The target is the ATP synthase epsilon chain, chloroplastic, from Mamiellales.

Target sequence: MEVCIVKPDRIFFKEEADELLLPTNTGYIGILKDHAPLVTGLDNGVLGVRQGTTWRFLALLGGFGVIKEGRVNILCRDIQDASEINLEEAEQLAATAKESMTKSDSKKGYIENQLKFDRETARVAAAKMYKESAGGSPVFGN

Starting binder, the first baseline: GSEELAAAIARVKRHVRSYEEALRKLEEEAEAGEGSEEEREEREIVMSVLRLFIRALKAWIKRKEEELERRN

A model of the two together, with the target as the first chain:
Amino acid sequence: MEVCIVKPDRIFFKEEADELLLPTNTGYIGILKDHAPLVTGLDNGVLGVRQGTTWRFLALLGGFGVIKEGRVNILCRDIQDASEINLEEAEQLAATAKESMTKSDSKKGYIENQLKFDRETARVAAAKMYKESAGGSPVFGN
Amino acid sequence: GSEELAAAIARVKRHVRSYEEALRKLEEEAEAGEGSEEEREEREIVMSVLRLFIRALKAWIKRKEEELERRN
Repeated sequence: MEVCIVKPDRIFFKEEADELLLPTNTGYIGILKDHAPLVTGLDNGVLGVRQGTTWRFLALLGGFGVIKEGRVNILCRDIQDASEINLEEAEQLAATAKESMTKSDSKKGYIENQLKFDRETARVAAAKMYKESAGGSPVFGN
Repeated sequence: GSEELAAAIARVKRHVRSYEEALRKLEEEAEAGEGSEEEREEREIVMSVLRLFIRALKAWIKRKEEELERRN
């Protein structure tokens, strides 16, 4: 199935894939080429992409997905390949952003730190999942 | 319930407005002929994706607004 992932003004990924794992608001779902049409919101989390026997994991900042007729389009706020993430660094950045949120005196400062926290939390989840899958297939639940 | 659905509709409407603004900016760049041939080709794909999502999300909004009316 053709998968196209767009950050609002750029193509992040446009390749054929055999399976996707999507972080929907009702949980993780698996998408194969014959999946029924779907329009869904996507939570911050991990997007999994399988090409053959190889899985890639992507840290996804929320967005939307449209699945139709063997095509999957994803429009997201931000996305990063988990293989590029230093887990320990991401954990520290998440902790720092969370502390900065609790100390923020302004709405603008709170929102900025919330966005940093959301980003780093998704990056931590993706990096952990990548590490856990290094010797085998990932395990996802609904 | 009904309040959660109304809030979800409002959130999706805000996303659609943001995507419409992004699309408008790209359309202006396209009219100006900005970028290399590769950049112009990529822009056309991104605009196509934005149009797909705007259409799909507006249809979702319409269906959910009708559902909300039925609950009332």

Every structure and every outcome described here is computed; nothing has been measured in a laboratory.

## Candidate 1: positions 49 and 50

The substitutions are V to A at position 49 and L to V at position 50, neighbors on the binder's second helix. The modelled interaction gets much weaker, and the baseline stays as it is. In the baseline, V49 rests on the target's V6 and L50 on its L75. With both side chains trimmed, the model finds no reliable placement on the target. Lost hydrophobic surface is a likely reason, though the pair can't be split.

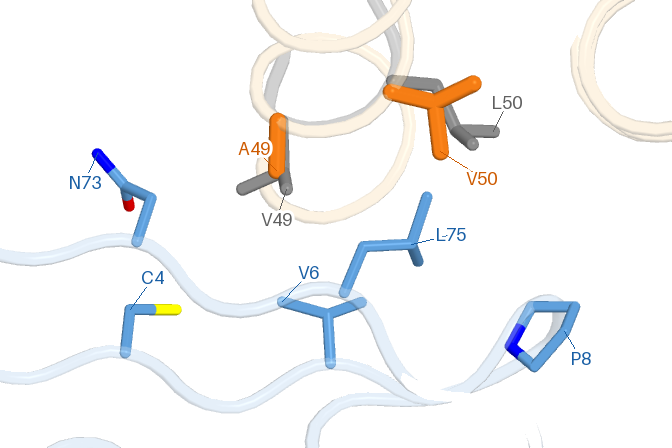
V49A and L50V in close-up, with the old side chains gray, the new ones orange and target residues C4, V6, P8, N73 and L75 blue. In every panel, a dashed line is a polar contact in that particular model; the text goes by what most predictions agree on, which may be fewer bonds.

## Candidate 2: positions 45 and 50

This one carries I to T at position 45 and L to H at position 50, both on the second helix. It is more likely to bind, by the model, and becomes the new baseline. T45 keeps I45's contact with the target's I11 but gives up K14. H50 still meets L75 and adds P8, in a target loop, while the binder's E42 now also reaches R10. Histidine's ring, partly polar, may suit this mixed spot, but the gain belongs to the pair.

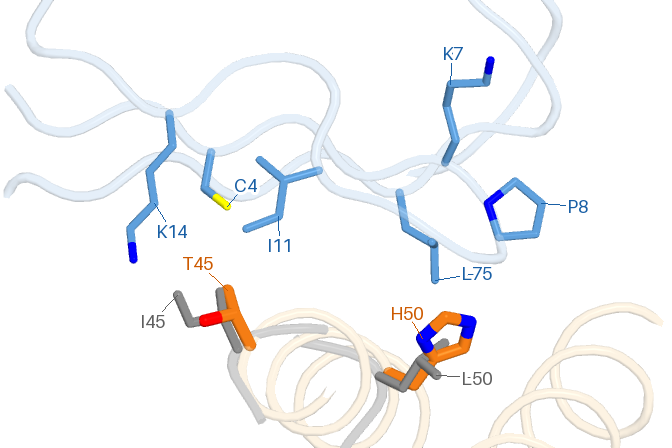
I45T and L50H beside target residues C4, K7, P8, I11, K14 and L75.

## Candidate 3: position 50

Here the substitution is H to M at position 50. It is expected to hurt badly, so H50 stays in the baseline. M50 still touches the target's P8 but no longer reaches L75. Methionine is flexible and hydrophobic, with neither the ring nor the polarity of histidine, and that may be what this spot misses. Nothing else changes in this candidate, so the predicted loss comes from position 50 alone.

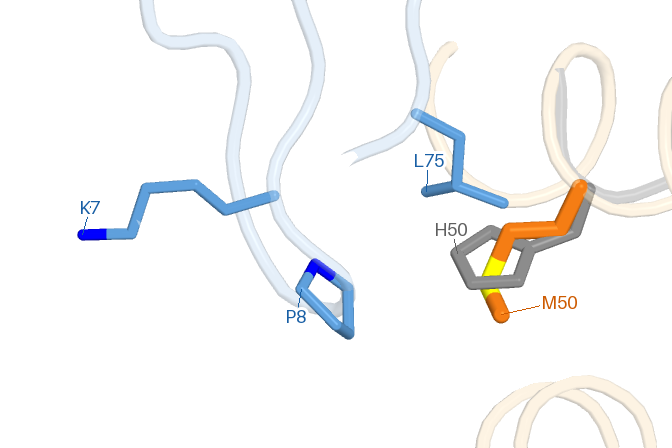
H50M beside target residues K7, P8 and L75.

## Candidate 4: positions 46 and 52

Two hydrophobic swaps on the second helix come together: V to L at position 46 and L to I at position 52. The modelled interaction gets weaker, and neither is kept. L46 holds V46's contacts with the target's V6, D9 and R10 and adds I11. I52 keeps V66 but loses N73, and E42 lets go of R10. The larger side chain at 46 may crowd its neighbors, but the two substitutions aren't separated here.

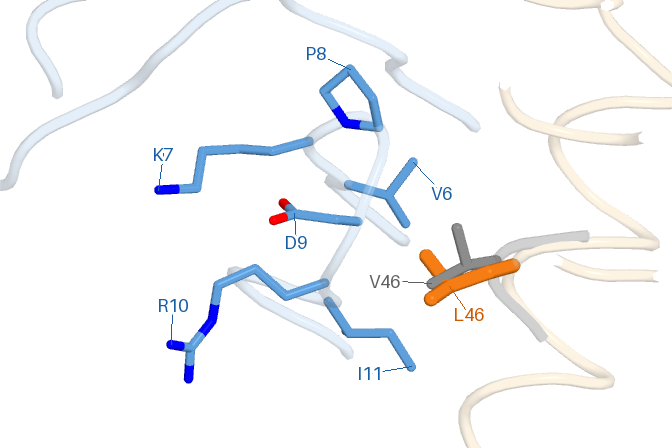
V46L beside target residues V6, K7, P8, D9, R10 and I11.

## Candidate 5: positions 42 and 45

The pair is E to L at position 42 and T to I at position 45, near the start of the second helix. The candidate is far less likely to bind, by the model, and the baseline is unchanged. E42 had rested on the target's R10 and I11, with its side chain hydrogen-bonded to the backbone of I11. T45 had touched I11 as well. No dependable placement remains. Leucine can't supply glutamate's charge or that hydrogen bond, a plausible cause, though T45I may share the blame.

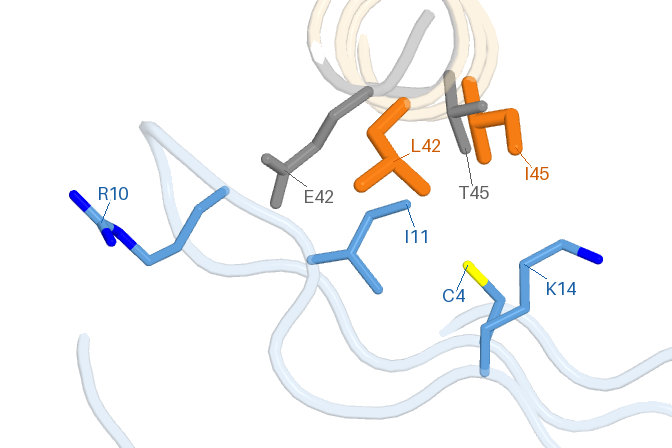
E42L and T45I beside target residues C4, R10, I11 and K14.

## Candidate 6: position 46

The single substitution is V to T at position 46. It is predicted to weaken binding severely, and V46 remains. In the baseline, V46 lies against the target's V6, D9 and R10; with threonine, the model no longer settles on a trustworthy arrangement. The two side chains are close in size, so the added polarity is the likelier problem, perhaps because it sits poorly beside V6.

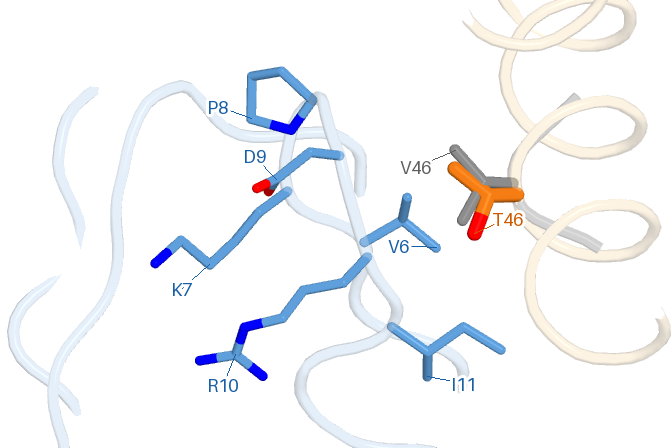
V46T beside target residues V6, K7, P8, D9, R10 and I11.

## Candidate 7: position 50

Position 50 changes again, this time from H to N. A large predicted loss follows, and H50 is retained. The histidine's contacts with the target's P8 and L75 can't be recovered from any confident model of this candidate. Asparagine is polar but smaller and has no ring. Taken with the methionine result, this suggests that neither polarity alone nor hydrophobic bulk alone replaces histidine here.

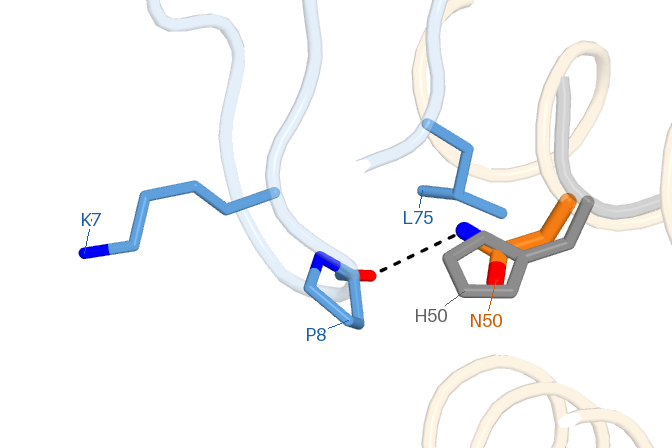
H50N beside target residues K7, P8 and L75.

## Candidate 8: position 15

On the first helix, H becomes V at position 15. The modelled interaction is essentially unchanged, and the baseline keeps H15. Both side chains rest on the target's F64, a strand residue. Nearby, V12 loses its own contact with F64. Since either residue can cover part of that aromatic ring, the model may have little reason to prefer one.

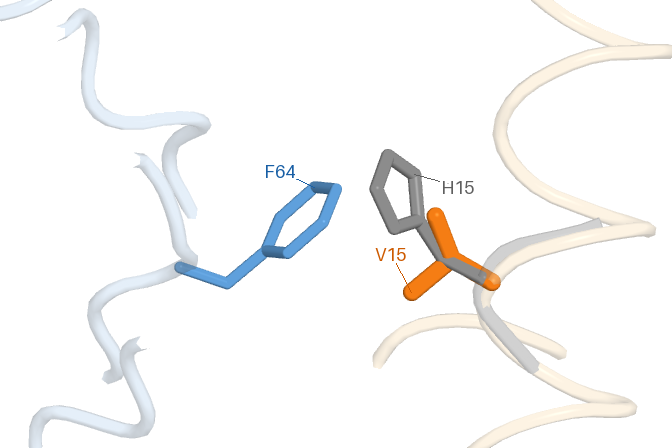
H15V beside target residue F64.

## Candidate 9: position 53

The substitution is F to I at position 53, on the second helix. It is expected to help, and I53 enters the baseline. F53 had spread over the target's F64, G65, V66, N73, I74 and L75; I53 keeps F64, G65, V66 and L75. V49 picks up N73, while V12 leaves F64. The gain comes despite fewer contacts at position 53, so contact number doesn't explain it. A compact, branched hydrophobic side chain may simply fit this patch better than a large ring.

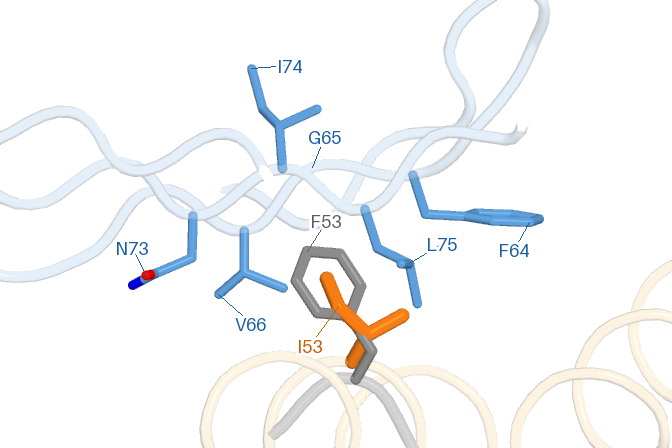
F53I beside target residues F64, G65, V66, N73, I74 and L75.

## Candidate 10: positions 19 and 53

This candidate combines Y to K at position 19, on the first helix, with I to P at position 53, on the second. The model expects much weaker binding, and both are dropped. Y19 had covered the target's F64 and L75, and I53 had touched those two plus G65 and V66. None of this survives in a confident placement. Proline tends to disrupt helices, which could account for much of the damage, but the lysine's share is unknown.

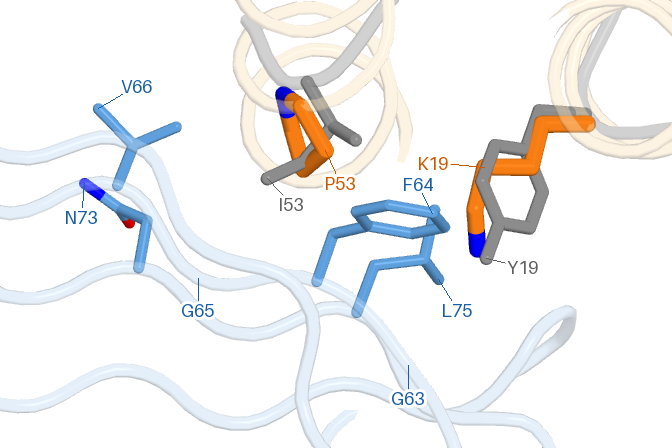
Y19K and I53P, laid onto the earlier design's pose, beside target residues G63, F64, G65, V66, N73 and L75.

## Candidate 11: position 53

I to V at position 53 is the only substitution. It makes no real difference to predicted binding, and I53 stays. The valine holds on to the target's L75 but gives up F64, G65 and V66. Those losses would suggest a weaker interaction, yet none is predicted, so the contacts don't explain the result. What the two residues share is a branched, hydrophobic side chain.

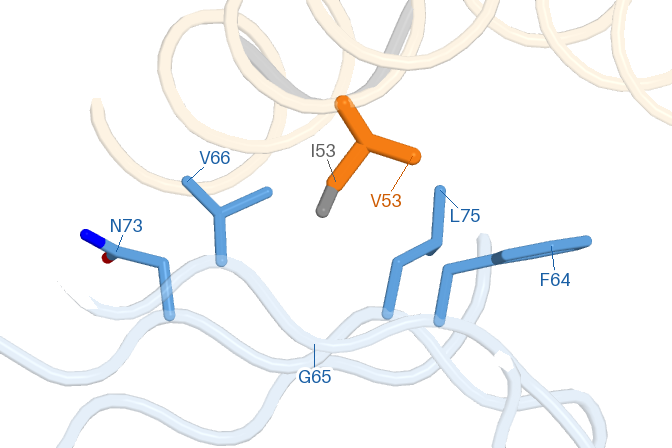
I53V beside target residues F64, G65, V66, N73 and L75.

## Candidate 12: position 15

Position 15 goes from H to S. Predicted binding holds level, and the baseline is not replaced. Small as it is, S15 still touches the target's F64, and V12 regains contact with the same residue. That neighboring contact may make up for the smaller side chain. Histidine, valine and serine have now all been modelled here with little to choose between them.

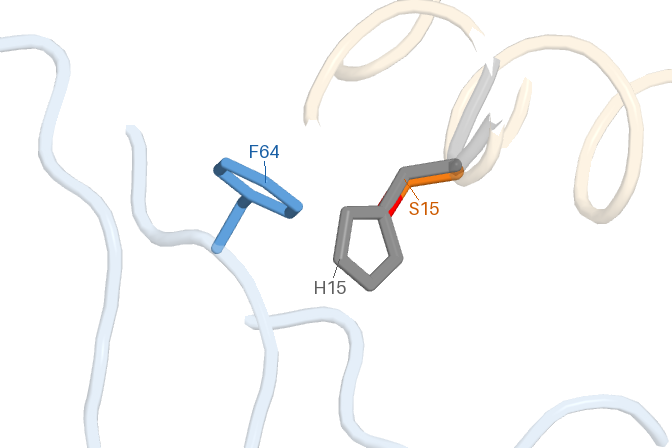
H15S beside target residue F64.

## Candidate 13: positions 30 and 66

Two positions away from the contact surface change: A to Q at position 30, on the first helix, and E to A at position 66, on the second. The model sees no meaningful difference, and the baseline carries on. Neither residue has a steady contact with the target before or after, so there is probably little at the interface for these substitutions to alter.

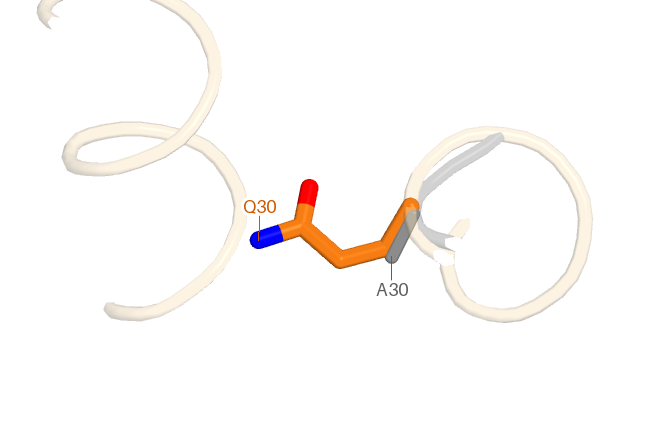
A30Q in close-up, with no target residue near enough to be drawn.

## Candidate 14: positions 19 and 46

Y to S at position 19 is paired with V to P at position 46. The candidate is predicted to bind far less well, and the baseline stands. S19 keeps only a marginal touch on the target's L75 and loses F64. P46 still meets D9 and R10 and gains I11, but gives up V6. E42 loses all its contacts, including its hydrogen bond, while H50's side chain gains one to the backbone of P8. A proline-disturbed helix is a reasonable suspect, though Y19S is not ruled out.

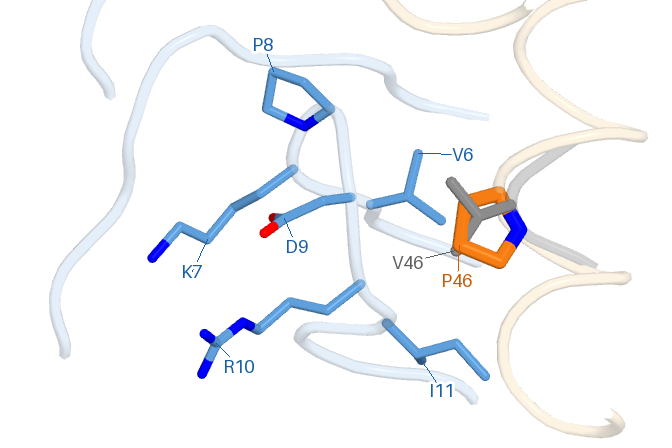
V46P beside target residues V6, K7, P8, D9, R10 and I11.

## Candidate 15: positions 19 and 42

The substitutions are Y to A at position 19 and E to D at position 42. By the model, the candidate is about as likely to bind as the baseline, which is kept. A19 leaves F64 and only grazes the target's L75. D42 keeps I11 but loses R10 and the hydrogen bond to I11's backbone; V46 gains I11. The contacts alone would not predict so even a result. Aspartate does preserve the negative charge, which may help.

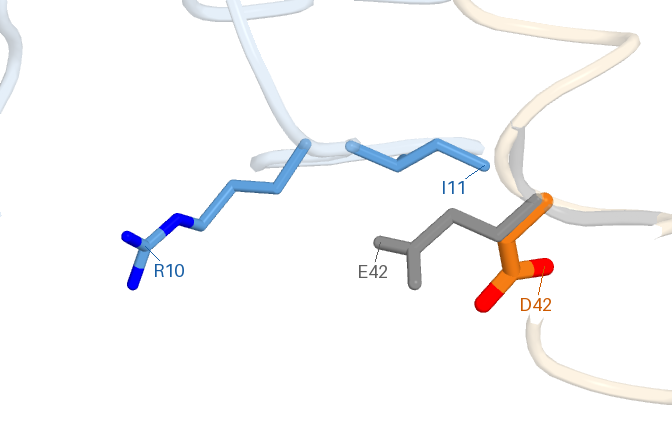
E42D beside target residues R10 and I11.

## Candidate 16: positions 53 and 56

Here I to P at position 53 joins A to L at position 56. A large drop in predicted binding follows, and neither is adopted. P53 keeps the target's F64 and L75 but loses G65 and V66. L56 moves from V39 to F64. Elsewhere, H15 and Y19 leave F64 and E42 leaves R10, while Y19 gains R77, A22 gains P8 and V49 gains L75. So broad a rearrangement would fit a helix disturbed by proline, but the larger residue at 56 could contribute.

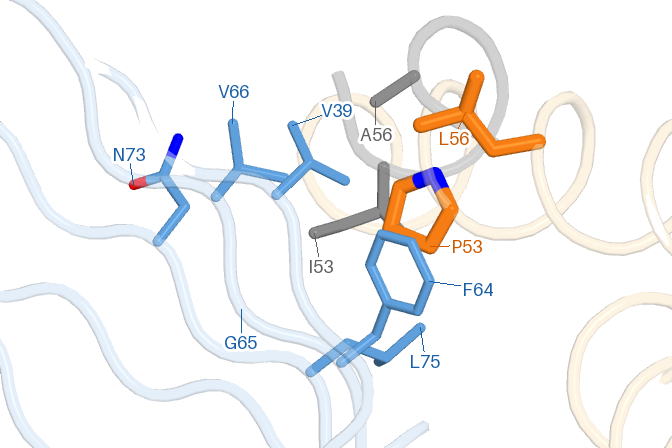
I53P and A56L beside target residues V39, F64, G65, V66, N73 and L75.

## Candidate 17: positions 49 and 57

V to S at position 49 and L to V at position 57 are tried together. The modelled interaction becomes much weaker, leaving the baseline in place. S49 keeps the target's V6 but loses N73, which I53 picks up. V57 stays on F64, where V12 joins it. With so many contacts intact, the contact pattern accounts poorly for the size of the loss. Less hydrophobic surface at both positions is one possibility.

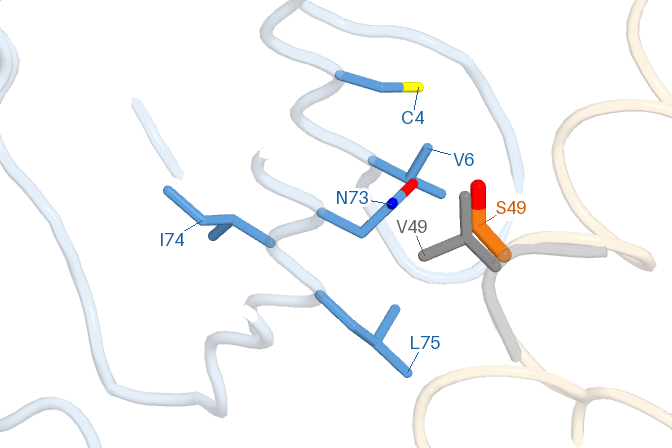
V49S beside target residues C4, V6, N73, I74 and L75.

## Candidate 18: position 52

The substitution is L to F at position 52. It is expected to hurt, and L52 is retained. F52 keeps the target's V66 and N73 and adds K68. V12 gains F64 and A56 gains V66, while I53 loses G65. More contacts, then, come with a weaker prediction. The bulky ring may fit less comfortably than leucine.

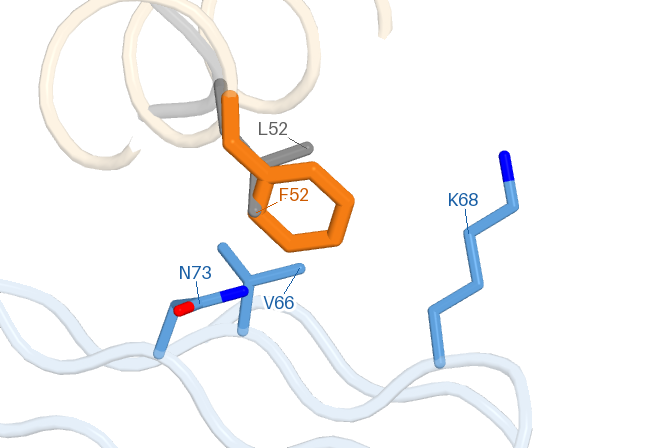
L52F beside target residues V66, K68 and N73.

## What this target wants from a binder

The best design overall is the baseline set by F53I, which also carries I45T and L50H. It is predicted to bind far better than the starting design.

Final binder: GSEELAAAIARVKRHVRSYEEALRKLEEEAEAGEGSEEEREERETVMSVHRLIIRALKAWIKRKEEELERRN

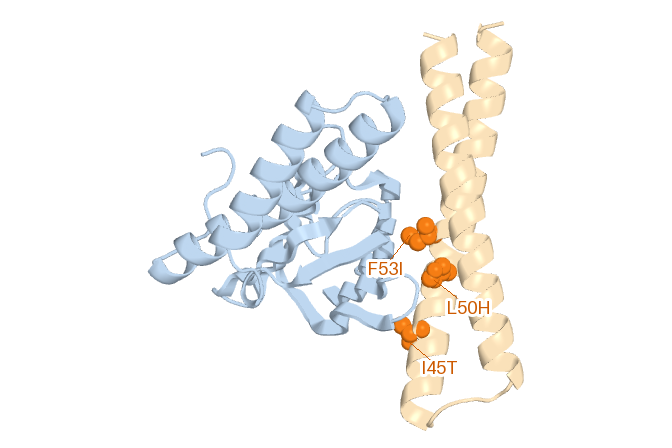
The whole final complex, with the target pale blue, the binder pale orange and the side chains that differ from the start shown as orange spheres.

The predictions favor a second helix that carries most of the interface. At position 50, facing the target's P8 and L75, they favor histidine; methionine and asparagine each fail alone. At 46, beside V6, D9 and R10, valine is preferred: threonine alone is much worse, and leucine and proline fare badly in pairs. Position 53, over F64 and L75, takes isoleucine or valine about equally and prefers isoleucine to phenylalanine.

At 52, near V66 and N73, leucine is favored over phenylalanine, and isoleucine appears only in a weaker pair. Keeping valine at 49 looks prudent, since alanine and serine occur only in failed pairs. An acidic residue at 42, near R10 and I11, also looks sensible: aspartate is tolerated in a pair, while leucine is part of a failed one. Threonine at 45 arrived in a helpful pair, so its own value is unsettled.

The first helix seems more forgiving. Position 15 accepts histidine, valine or serine against F64, and alanine at 19 is tolerated alongside E42D. Avoid proline within the second helix, since every candidate containing it is predicted to do far worse, though always with a second substitution. Nor should contacts simply be counted: F53I improves the prediction with fewer at its own position, and L52F weakens it with more.